The target was a CobQ/CobB/MinD/ParA nucleotide binding domain-containing protein from Bacillota.

Target sequence: MEKAARTLVVGHFGSGKTEVAVFFALSLCAEQKRPMLLDLDFITPYYRSRDVADQLAAAGVEVVRPAGDLWRSDLPVVAARAVQAMTAYDGPVVADIGGGEGARVLGSMRLGPGTYEALMVVNPYRPDTGSPEQVARYARWLEEIGRIRLTGLVNNANLGPLTRPEHVLEGLKQVEEAARLLDLPVCCTAVRADLVDALPGLKLLPLRLCMRPPWEAEPFALA

Starting minibinder sequence: MSERREELEEEVKEIFARIFSRLLEEYDRLASEEDPDEEELRRIAKKIWKTLKRMERILDEYF

In silico complex, binder last:
Amino acid sequence: MEKAARTLVVGHFGSGKTEVAVFFALSLCAEQKRPMLLDLDFITPYYRSRDVADQLAAAGVEVVRPAGDLWRSDLPVVAARAVQAMTAYDGPVVADIGGGEGARVLGSMRLGPGTYEALMVVNPYRPDTGSPEQVARYARWLEEIGRIRLTGLVNNANLGPLTRPEHVLEGLKQVEEAARLLDLPVCCTAVRADLVDALPGLKLLPLRLCMRPPWEAEPFALA
Amino acid sequence: MSERREELEEEVKEIFARIFSRLLEEYDRLASEEDPDEEELRRIAKKIWKTLKRMERILDEYF
Repeated sequence: MEKAARTLVVGHFGSGKTEVAVFFALSLCAEQKRPMLLDLDFITPYYRSRDVADQLAAAGVEVVRPAGDLWRSDLPVVAARAVQAMTAYDGPVVADIGGGEGARVLGSMRLGPGTYEALMVVNPYRPDTGSPEQVARYARWLEEIGRIRLTGLVNNANLGPLTRPEHVLEGLKQVEEAARLLDLPVCCTAVRADLVDALPGLKLLPLRLCMRPPWEAEPFALA
Repeated sequence: MSERREELEEEVKEIFARIFSRLLEEYDRLASEEDPDEEELRRIAKKIWKTLKRMERILDEYF
């Protein structure tokens, strides 16, 4: 963090990548930095809620997102802000990358090796990422489209409110196998904050945010 | 030589970042008006899109 960091957060639909991206941005605020959070997820309308964007801004996170009434003209504006931020923003940047459109914007920037961290968030209980081979295939597709190299995986094994510590540990084994296929580390495990004490010995990202799927949107609590 | 080539590539990116900054400033100014002119916002967004494509083309062709 001594240099202005550039962190790319990627993942399949429903992986929890947005929650992890928000956690990283809020952690940077807790370190007295001024992170910018780039919303390059043109499918999931999480940041388009003014209430969510306002809450993040109050915490010190500058959010760059499409307008609430999505129209094709907004994509170029967000892409231009992404190029400006990755090139010239004087603080840390966390990019929440979703779908092919987000990855293609990333690819047009031609990011150099060693200028970013790229973390793929995996929930092995989601059907499209339910096997190590599916995870590896999706990861390679993202690398190709985005012209990037992933630098690690984040284990986000969960069943939402039904999650038990056993699910996190079994899911970790699946994410570790995917990591082996990709020759990548598993950097950490995201977990609902109330489960932290039951998971000793892991590097944990305690998620206190009640982030609902877009179809169940509610404001989340910021710490 | 490859170090010089890398320097040139970064200069191109910095040039475009400055162009985007000017376009974004104008976009933001118009968007912040009480009754924004949608036709003008669309015109600027199209200019930004064309500029993004130009940057991509230059980087692909020369670097």

Every structure and binding outcome described here was predicted by computer, and none was measured.

The first variant, E9K in the binder's first helix, was predicted to strengthen binding. The starting design could not be placed reliably on the target, so the glutamate had no contacts to compare. With lysine the complex took shape, and K9 grazed the target's loop residues R110 and G112. Such light contact explained little, and a positive charge was not an obvious partner for an arginine, though losing the acid may have mattered. This variant became the baseline.

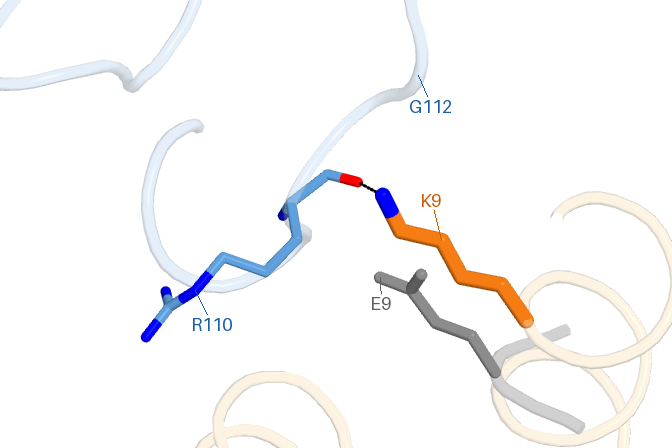
E9K beside target R110 and G112, with the old side chain in gray, the new one in orange and the target's residues in blue. In every panel, a dashed line is a polar contact in that particular model; the text counts only contacts that most of the models share.

With L52Y, in the second helix, the modelled interaction got much weaker. The leucine had rested against A79 in a target helix, whereas the tyrosine variant had no dependable binding mode. An alanine offers a small nonpolar surface that lets a neighbouring helix come close, and a long, rigid ring probably did not fit there. Leucine stayed.

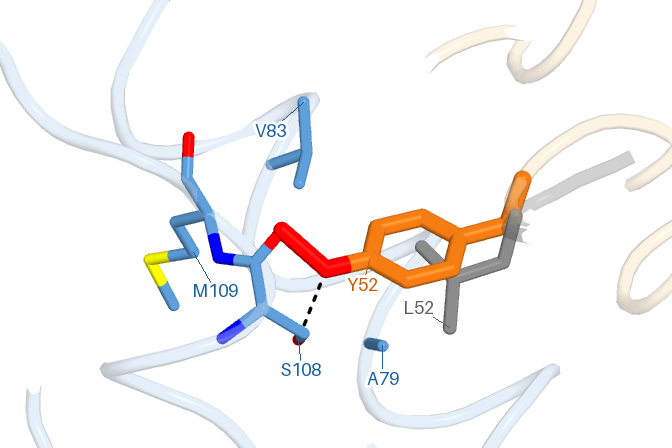
L52Y with target A79, V83, S108 and M109.

K13E, in the first helix, was predicted to be harmful. The lysine had made a hydrogen bond to the backbone of target M109, and with glutamate the binder's position became uncertain. A carboxylate cannot donate a hydrogen bond to a backbone carbonyl, and its charge may have been unwelcome beside the nonpolar methionine. The replacement was dropped.

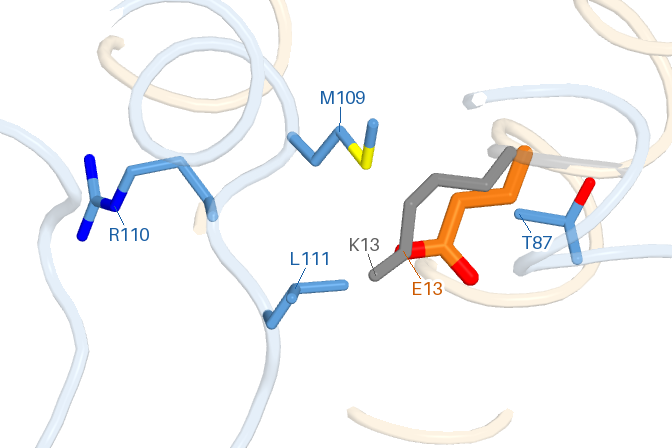
K13E with target T87, M109, R110 and L111.

Y27R, farther along the same helix, was predicted to bind far worse. The tyrosine had done double duty, forming a hydrogen bond with the target's loop residue D74 while lying against V77. The arginine variant gave no trustworthy complex. Arginine might in principle have paired with the aspartate, but it was probably a poorer cover for the valine, and it brought positive charge near target R81. The baseline kept its tyrosine.

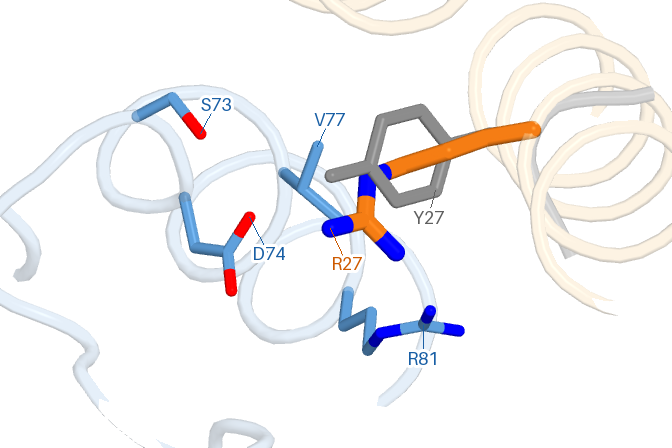
Y27R, laid onto the earlier design's pose, with target S73, D74, V77 and R81.

The modelled interaction got stronger with E14M, also in the first helix. The glutamate had leaned on target T87, and methionine kept that contact while reaching A88 as well. The methyl groups of threonine and alanine plausibly suited a flexible, nonpolar chain better than a charged one that prefers to stay in water. M14 was carried forward.

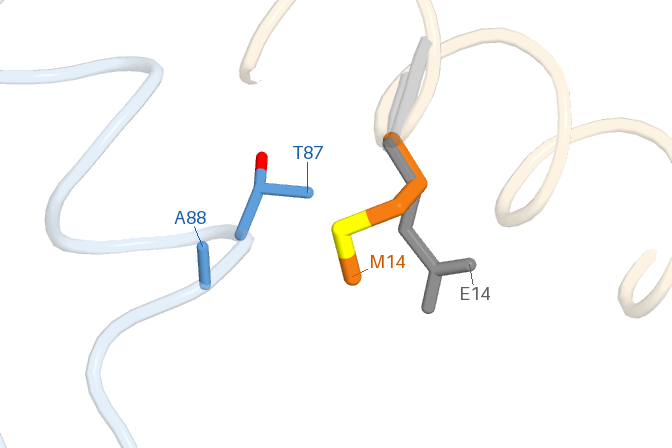
E14M with target T87 and A88.

Next door, K13M was predicted to be helpful. The lysine's hydrogen bond to the backbone of target M109 gave way to glancing contacts with V83, T87 and M109, and binder L59, on the other helix, now settled against M109. The hydrogen bond was evidently dispensable. Taken with the glutamate result, this suggested that the patch preferred an uncharged, greasy neighbour and tolerated an acid least. M13 joined the baseline.

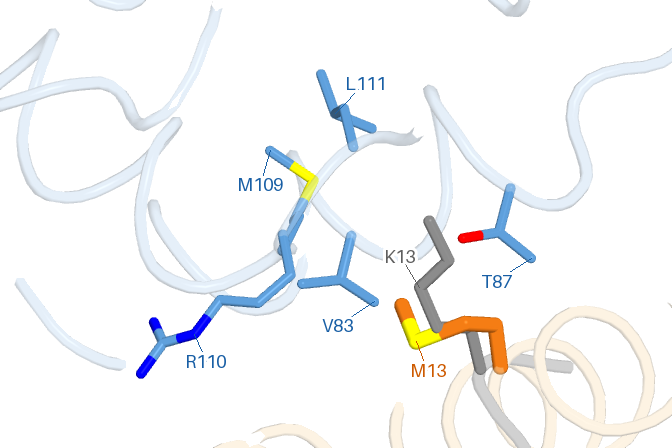
K13M with target V83, T87, M109, R110 and L111.

S21G, in the middle of the first helix, was predicted to be harmless, leaving binding about the same. The serine had formed a hydrogen bond with target Q84, which glycine only brushed. Elsewhere, binder E56 gained contact with target R110 while binder L59 lost touch with M109. Either these shifts balanced out or the serine's bond was worth little, as is common for hydrogen bonds that compete with water. With nothing gained, serine was retained.

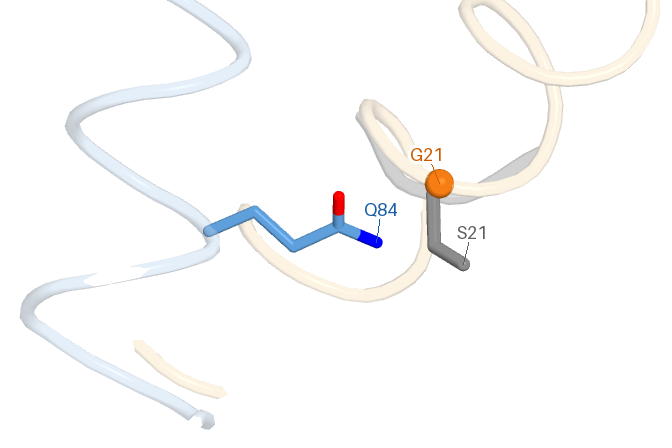
S21G with target Q84.

F20H, one position earlier, was predicted to weaken binding severely. The phenylalanine had lain across A80 and V83 on the target's helix, and the histidine variant could not be positioned with any certainty. Histidine is also flat and aromatic, but it is smaller, and its ring nitrogens need hydrogen-bonding partners that alanine and valine side chains cannot supply. That mismatch was the likely problem, and F20 remained.

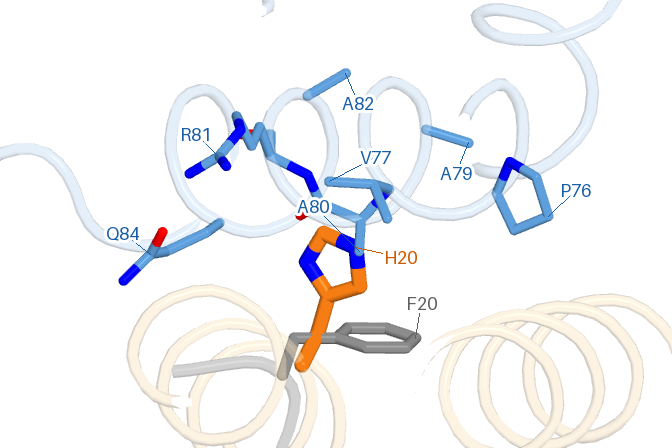
F20H, laid onto the earlier design's pose, with target P76, V77, A79, A80, R81, A82 and Q84.

Y62N, at the end of the second helix, was predicted to bind better. Neither tyrosine nor asparagine made lasting contact with the target, although binder E56 came to lie against target R110. The contacts at position 62 did not explain the gain, which may have come indirectly from a change in how the end of the helix sat. N62 was adopted.

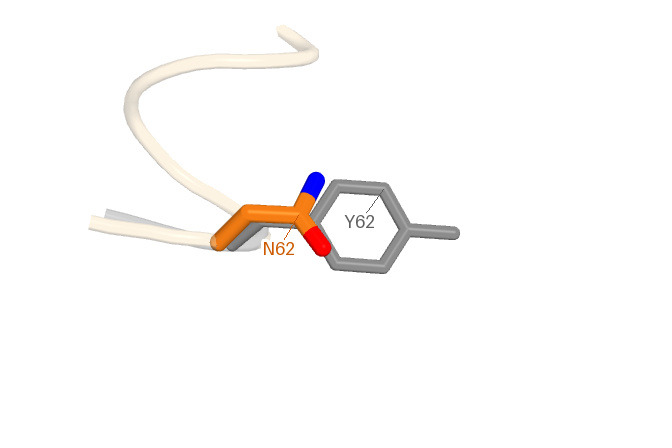
Y62N, with no target residue close enough to be drawn.

Y27Q, back in the first helix, made the modelled interaction weaker. Glutamine preserved the tyrosine's contact with target V77, but exchanged the hydrogen bond to D74 for one to R81. The new bond apparently did not make up for the old one and the broad ring. Both replacements at this position thus pointed to the value of an aromatic surface with a polar tip, and tyrosine stayed.

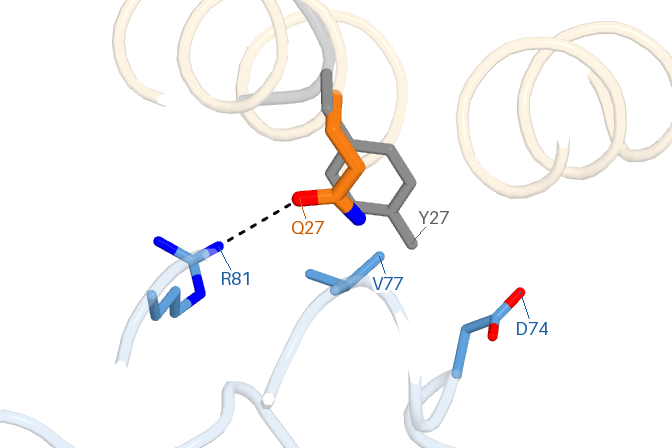
Y27Q with target D74, V77 and R81.

L24Q, a turn earlier on that helix, was predicted to be very harmful. The leucine had nestled among target V77, A80 and R81, but glutamine held on to R81 alone. A new contact between binder F20 and target Q84 did not compensate. The likely cost was putting a polar amide where a branched hydrocarbon had covered the valine and alanine. The variant was set aside.

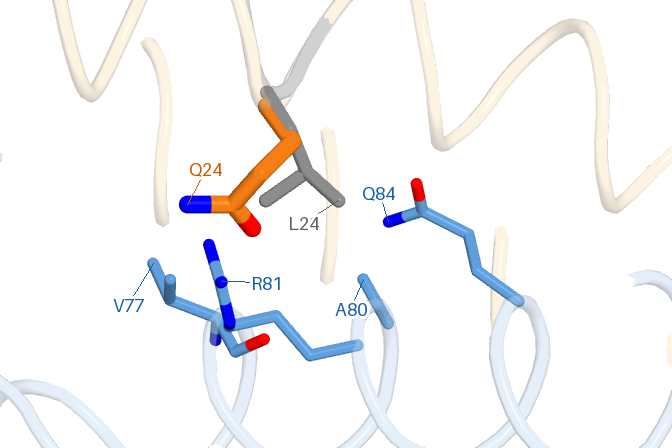
L24Q with target V77, A80, R81 and Q84.

For M55N, in the second helix, binding was predicted to be far weaker. The methionine had reached target V83, while asparagine made no persistent contact, and binder L59 also came away from target M109. A short, polar side chain probably could not span the gap or shield the valine, and asparagine is a poor helix former besides. M55 was kept.

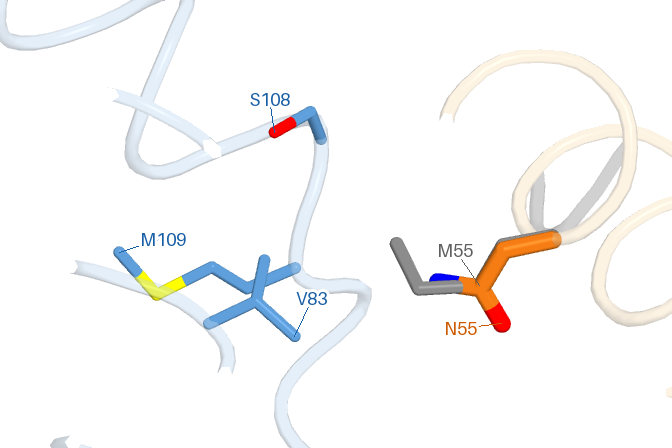
M55N with target V83, S108 and M109.

The L52N variant, on the same helix, was predicted to bind much worse. In this baseline the leucine touched both P76 and A79 of the target, and with asparagine no reliable arrangement of the complex emerged. Since a larger aromatic residue and a small polar one had both fared badly, the site appeared to need a nonpolar side chain of about leucine's size. The baseline was unchanged.

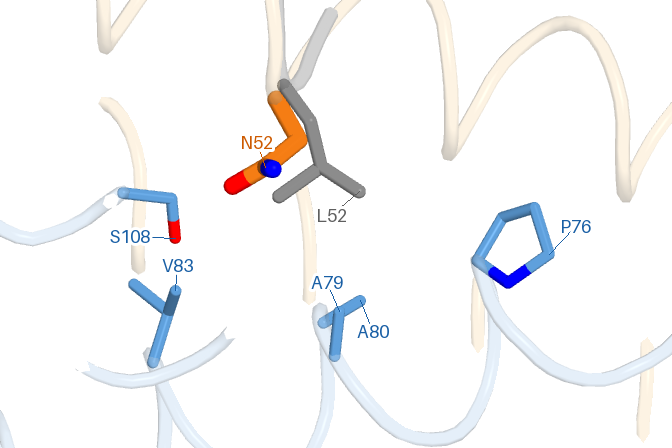
L52N, laid onto the earlier design's pose, with target P76, A79, A80, V83 and S108.

F20I, in the first helix, was predicted to weaken binding. Isoleucine met the same target residues as phenylalanine, A80 and V83, but binder E56 lost its contact with R110. The penalty was milder than histidine's had been against an earlier baseline, which suggested that nonpolar character mattered most here and that the size and shape of the phenyl ring added something further. Phenylalanine was retained.

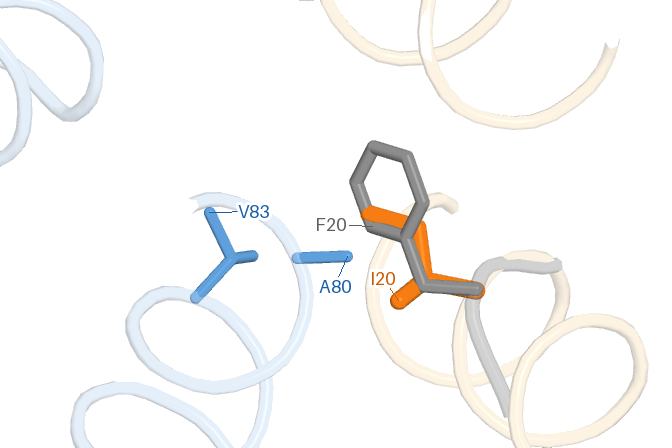
F20I with target A80 and V83.

With E6L+R18K+A45S, the modelled interaction got stronger. Positions 6 and 18, in the first helix, had no consistent contact with the target before or after. In the second helix, A45 had skimmed target S73, P76 and V77, and S45 skimmed D74, P76 and V77. A hydroxyl could suit the polar edge near the aspartate, but these faint contacts did not account for the gain, and no replacement could be credited alone because they were made together. All three were kept.

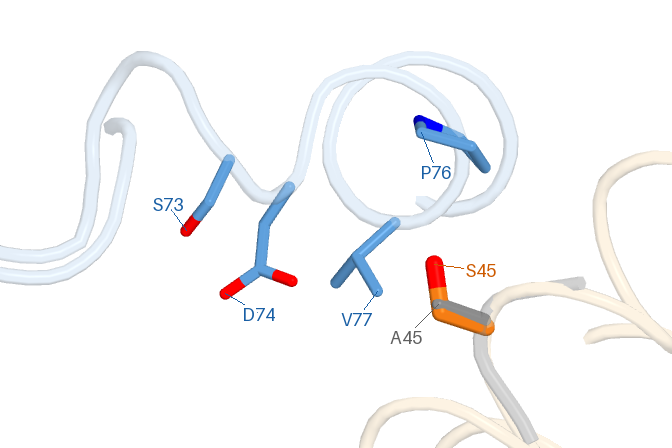
A45S with target S73, D74, P76 and V77.

That variant, E6L+E9K+K13M+E14M+R18K+A45S+Y62N relative to the start, was the best overall. It had a confidently modelled interface and was predicted to bind far better than the starting design.

Final sequence: MSERRLELKEEVMMIFAKIFSRLLEEYDRLASEEDPDEEELRRISKKIWKTLKRMERILDENF

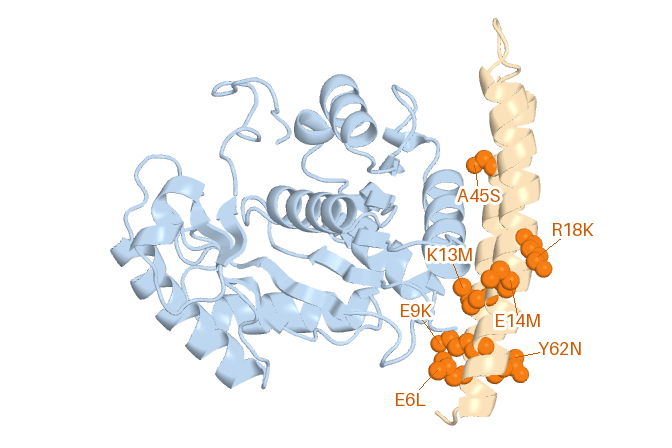
The whole final complex, with the target in pale blue, the binder in pale orange and the side chains that differ from the start as orange spheres.

Overall, the predictions favored a binder whose two helices covered the target's largely nonpolar helical surface from P76 to A88, along with M109. The tested core was binder F20, a large nonpolar ring over A80 and V83; L24, an aliphatic side chain by A80 and R81; L52, a medium-sized one against P76 and A79; and M55, a long one reaching V83 and S108. Methionines were favored at binder positions 13 and 14, facing M109 and the T87 and A88 patch respectively. Binder A17, I48, W49 and L59 extended this cover but were never varied.

Around the rim, the predictions favored tyrosine at binder position 27, bridging target D74 and V77, and lysine over glutamate at position 9, which ended up hydrogen-bonded to the backbone of R110. The final model also showed salt bridges from binder D28 to R81 and from D60 to R110 and R147, and a hydrogen bond from E56 to S108, all untested. The bond from binder S21 to Q84 appeared optional. What the predictions disfavored were polar side chains at binder positions 20, 24, 52 and 55, an acid at 13 or 14, a bulky ring at 52, and giving up the aromatic ring at 20 or 27.